Substitutions in a minibinder against a DeoR/GlpR transcriptional regulator

The starting design was a 73-residue minibinder of three helices, modelled against a DeoR/GlpR transcriptional regulator from Pseudomonadota. All structures and effects on binding described here came from computational prediction, and none was measured.

Target sequence: MHSLPDQRQQHILERLARDGRVLAIDLARQLGLSEDTIRRDLRELAAAGLCRRVYGGALPCSPATGTLIQREGERPAHKAALGQAAAALIATIMQRGDVLFLDAGSTNMAIARALPPGLGISVVTNAPHVAAILVSTEDIELVMIGGRIDRGNGAALGARALRDLDAIRFDVAILGACAIGAASGLAAFDFEDAEFKRAAASRSASIVVAAVTNEKLDTAAPFRIIPAELVTHLVVEADAPGASVSALASLGMQVHRAGPPDGTSRSKASQ

Starting design: SEEGMSPWERFVARHLEMSDEEWRAYVLRRLLRELRKALERLREAARSGDEEERERILRQIIAIILRILKALA

Binder helix 1 set F11 against a largely hydrophobic patch of target V99, S122, V124 and I168, while its R14 paired with target D98. Helix 2 lay along the target loops carrying R169, D171, A205 and S206, and helix 3 reached target S250, G252 and Q254. Each step below was compared with the parent sequence, the best design up to that point. Residues not labelled as the target's belong to the binder.

The first step, Y26L+V27S in helix 2, scored below the starting design. Y26 had rested against target D171 and hydrogen-bonded to it, whereas leucine, which has no hydroxyl, found no lasting partner. S27 still touched target A205 as valine had. The lost tyrosine bond was a plausible cause, although the neighbouring L16 and M18 also lost contacts. The starting design remained the parent sequence.

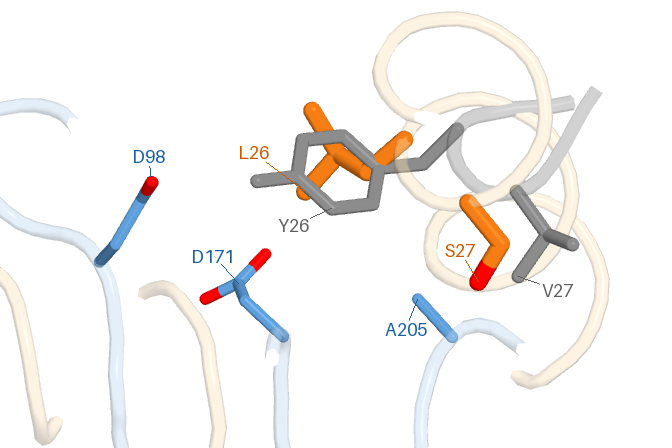
Y26L+V27S near target D98, D171 and A205, with old side chains in gray, new ones in orange and target residues in blue. Here and below, any dashes link polar atoms that lie close in one sampled model; a bond that most other predictions lack is treated as absent in the text.

R10Q+H15S, in helix 1, was predicted to bind more tightly. H15 had lain against target V99 and R169 and hydrogen-bonded to target D171. The smaller serine instead met target I168 and bonded to the backbone of target R169, and F11 extended its reach to target V143. R10 had only grazed target G97, and Q10 made no persistent contact. Serine may have let the helix settle more snugly, though its effect was not isolated. Both substitutions were carried forward.

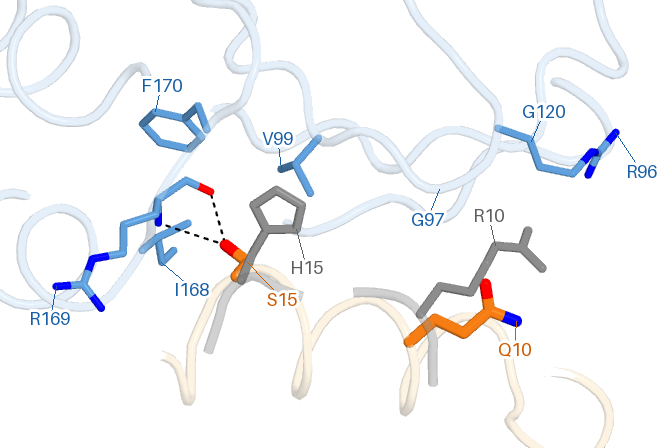
R10Q+H15S, with target G97, V99, I168 and R169 among the surrounding residues.

With R14H+M18E, predicted binding was greatly reduced, and the model could not place the binder with confidence. In the parent sequence, R14 of helix 1 formed salt bridges with target D98 and D171 and bonded to the backbone of target G97. Histidine is shorter and mostly uncharged, so it probably could not serve this acidic site. Loop residue M18 had bonded to target R169 through its backbone, which glutamate could in principle also do. The pair was discarded.

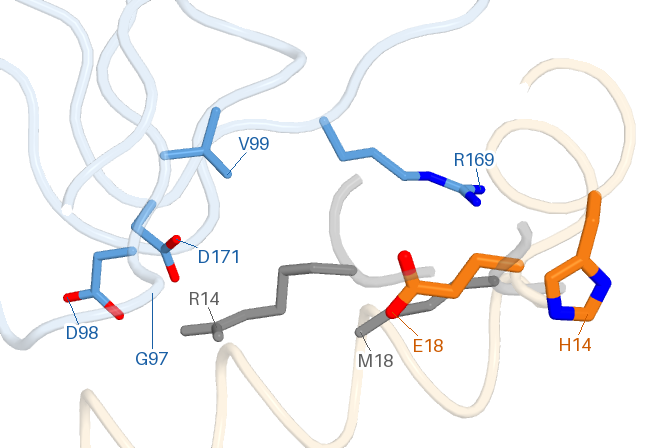
R14H+M18E laid onto the earlier design's pose, near target G97, D98, R169 and D171.

S15E+K37I ranked far worse and was dropped. It too yielded no reliable binding arrangement. K37 in helix 2 had no regular target partner, which made position 15 the likelier cause. Glutamate would bring a longer, charged side chain to the spot where serine fitted against target I168 and the backbone of target R169.

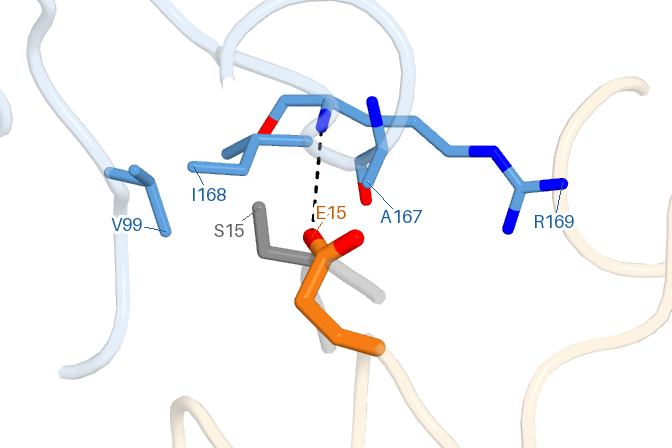
S15E beside target V99, A167, I168 and R169.

In helix 3, R56N+R59A was predicted to be beneficial. R56 had not engaged the target, but the shorter asparagine lay against target A249. R59 had leaned on target S250, while alanine only brushed target residues A249 to G252. Nearby, E52 gained a hydrogen bond to target S246. Removing two long, positively charged side chains may have eased the approach to the end of this target helix. The variant became the parent sequence.

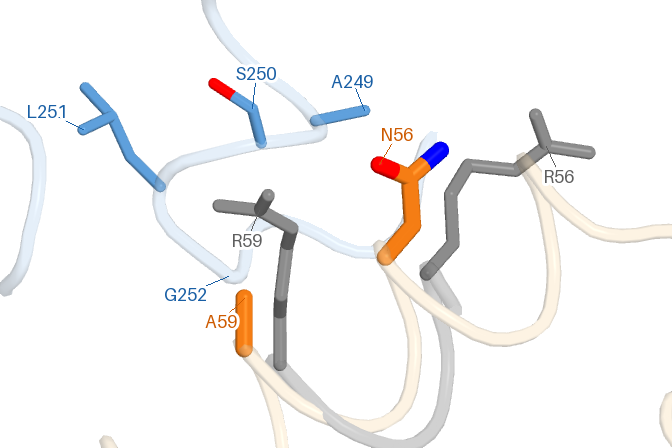
R56N+R59A opposite target A249, S250, L251 and G252.

The helix 2 pair W23Y+V27T scored far below the parent sequence and was not kept. The contacts did not explain this. Tyrosine retained tryptophan's contacts with target R169 and A205 and even added a hydrogen bond to the latter's backbone, while threonine still touched target A205. The broader tryptophan ring or the fully nonpolar valine may have mattered in ways that a tally of partners misses.

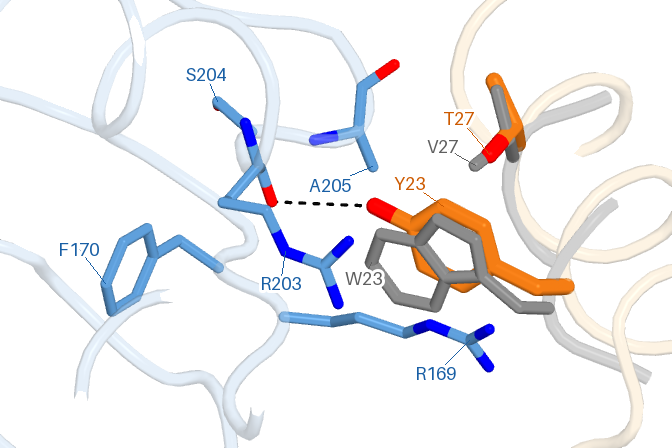
W23Y+V27T with target R169, F170, R203, S204 and A205.

P7V+R14M was predicted to bind more weakly. Methionine has length but no charge, and it kept neither the salt bridges to target D98 and D171 nor the bond to target G97. V7 gave up proline's faint contact with target S122 and E141. Along the same helix, F11 lost target S122 and S15 lost its bond to target R169. The result again suggested a need for positive charge at position 14, and the parent sequence stood.

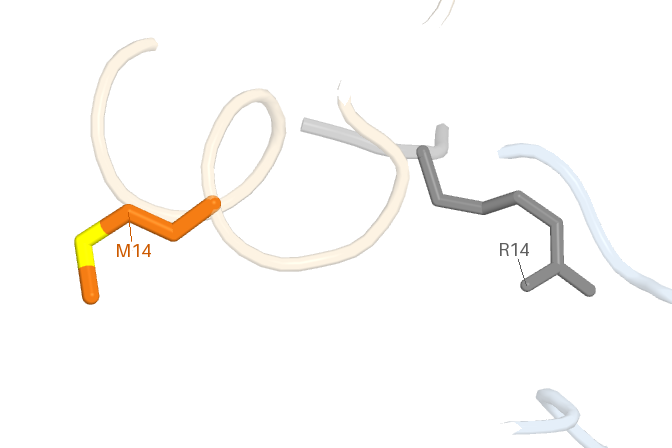
R14M, with the old binder laid onto the new pose and no target residue close enough to be drawn.

Predicted binding improved with R14K+L16Y. Lysine preserved arginine's salt bridges to target D98 and D171 and its bond to target G97, and the residue's backbone now also bonded to target R169. Y16 only skimmed target A167 and I168, where leucine had been in firmer contact with the latter, and P7 came to rest against target G120. Lysine apparently supplied the charge and reach that histidine and methionine had not, although the gain could not be assigned to either substitution alone. Both entered the parent sequence.

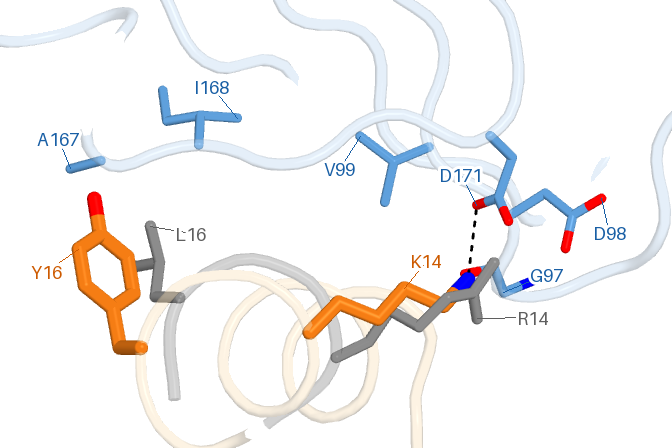
R14K+L16Y near target G97, D98, A167, I168 and D171.

R30S+A59L was predicted to be neutral. In helix 2, serine gave up R30's salt bridges with target D98 and D171 and hydrogen-bonded to target S206 instead. In helix 3, leucine made fuller contact with target S250 than alanine had, while E52 lost its bond to target S246. R30 may have been dispensable with K14 serving the same aspartates, or gains and losses may have cancelled. The parent sequence was retained.

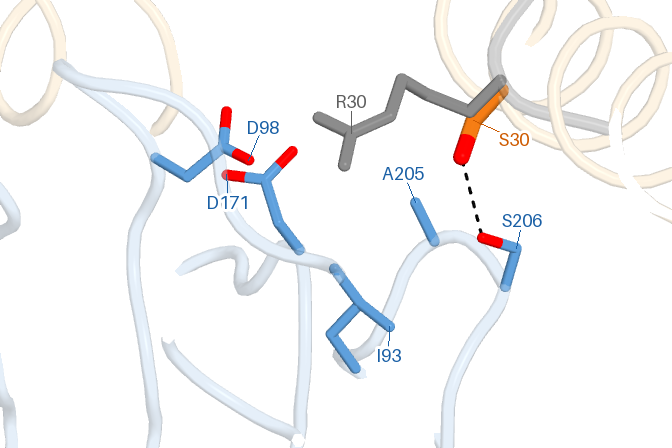
R30S among target I93, D98, D171, A205 and S206.

S15V+Y26E ranked far worse and was set aside. Valine touched target I168 but did not keep serine's bond to the backbone of target R169. Glutamate lost Y26's contact with target D171, whose like charge would be expected to repel it. K14 also lost its hydrogen bonds to target G97 and R169. Both substitutions removed a hydroxyl from the region around target R169 and D171, and either could have been responsible.

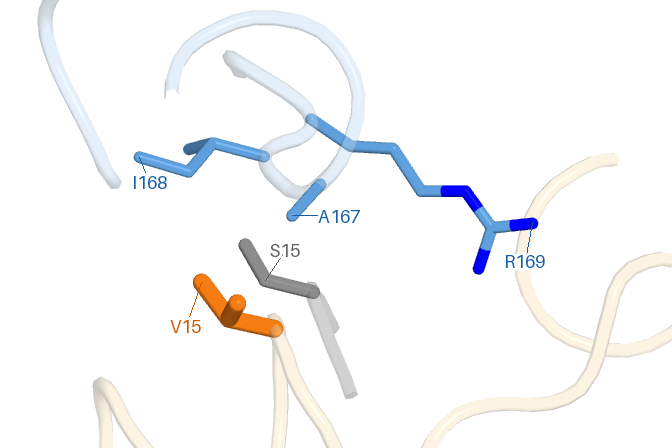
S15V next to target A167, I168 and R169.

F11Y+M18Q was predicted to be strongly deleterious. F11 had nestled among target V99, S122, V124, V143 and I168, but tyrosine left that patch and merely grazed target E141. Contacts at P7 and W8 shifted as well. Q18 kept the backbone bond to target R169, so the likelier explanation was that the mostly nonpolar patch could not accommodate tyrosine's hydroxyl. Neither substitution was kept.

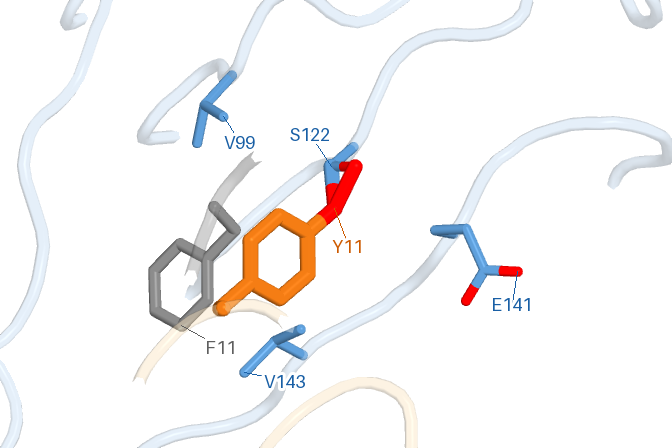
F11Y, with the old binder laid onto the new pose, near target V99, S122, E141 and V143.

For V27I+L31G in helix 2, predicted binding was sharply reduced. Isoleucine still met target A205, but glycine lost L31's contact with target S206, and R41 no longer touched target Q254. Glycine offers no side chain for packing and tends to destabilize helices, and both effects may have contributed. The parent sequence stayed as it was.

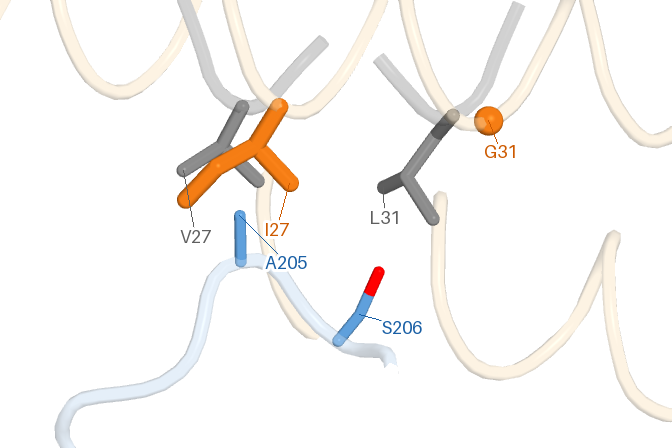
V27I+L31G facing target A205 and S206.

Q10W+S19Y scored far below the parent sequence and was rejected. Q10, which by now touched target G97, became a tryptophan that kept this contact and added a hydrogen bond to that residue's backbone. Loop position 19 barely reached target R169 as either serine or tyrosine. These local contacts did not account for the drop. Elsewhere, K14 lost its backbone bond to target R169 and R41 lost target Q254, so the bulky rings may have nudged the binder out of position.

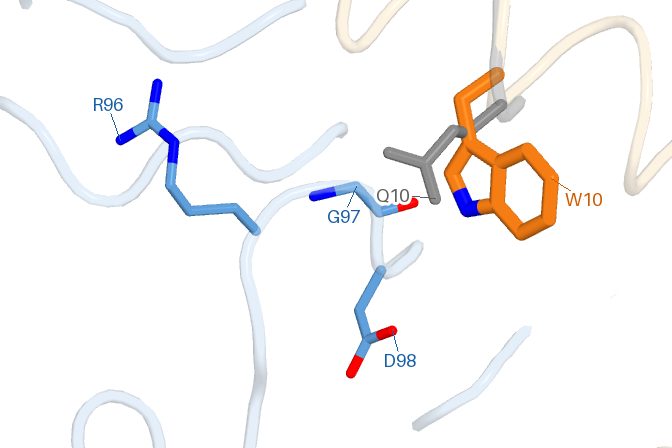
Q10W alongside target R96, G97 and D98.

W8M+R47E left predicted binding essentially unchanged. Methionine lay against target E141 as tryptophan had, suggesting that this helix 1 contact did not require an aromatic ring. Position 47 in helix 2 stayed clear of the target with either charge. With no gain, the pair was not adopted.

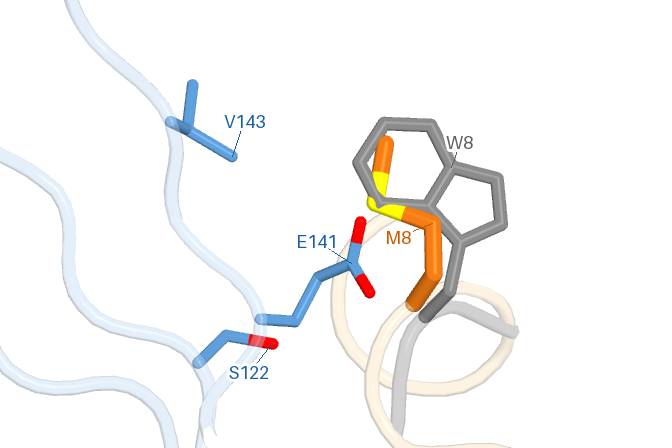
W8M near target S122, E141 and V143.

V27A+L31F ranked worse and was not carried forward. Alanine still touched target A205 and phenylalanine still touched target S206, as the old residues had. In helix 1, however, P7 lost target G120 and S122, and Q10 lost target G97. Changing side-chain sizes on helix 2 may have tilted the binder, though the contacts gave no firm explanation.

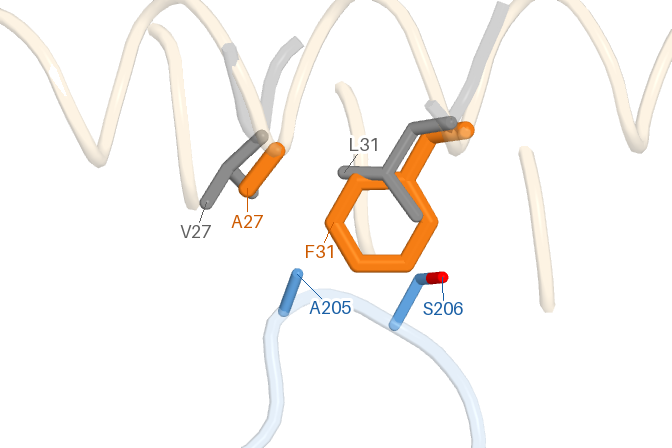
V27A+L31F against target A205 and S206.

The best design overall carried R10Q+H15S, R56N+R59A and R14K+L16Y. It ranked far better than the starting design, and its interface was predicted with confidence.

Final design: SEEGMSPWEQFVAKSYEMSDEEWRAYVLRRLLRELRKALERLREAARSGDEEERENILAQIIAIILRILKALA

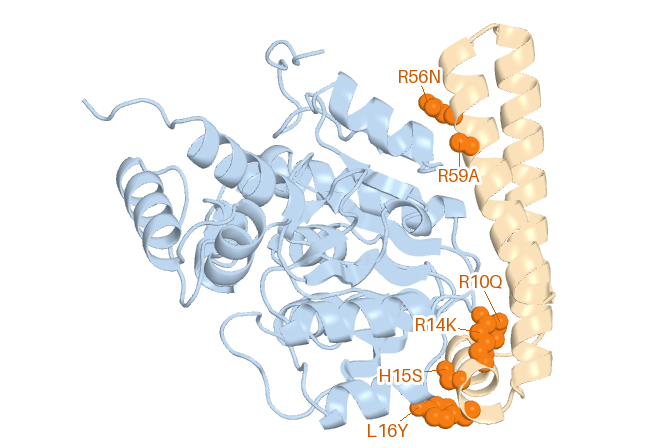
The whole final complex, with the target in pale blue, the binder in pale orange and side chains that differ from the start as orange spheres.

Because substitutions came in pairs, preferences at single positions remained inferences. The predictions favored phenylalanine at binder position 11 for the nonpolar patch around target V99, V124, V143 and I168. They favored a long, positively charged side chain at 14 for target D98 and D171, with lysine in the best design, and a small hydrogen-bonding serine at 15 for the backbone of target R169. On helix 2 they favored keeping Y26 for target D171, W23 for target R169 and A205, and the aliphatic V27 and L31 for target A205 and S206. On helix 3, N56 with A59 was preferred to two arginines. Positions 8, 30 and 47 appeared more tolerant.

The changes to avoid, by the same predictions, were a hydroxyl on the ring at 11, loss of charge at 14, glutamate or valine at 15, replacement of Y26, glycine at 31 and bulky aromatics at 10 and 19 together. An added hydrogen bond did not by itself signal tighter predicted binding.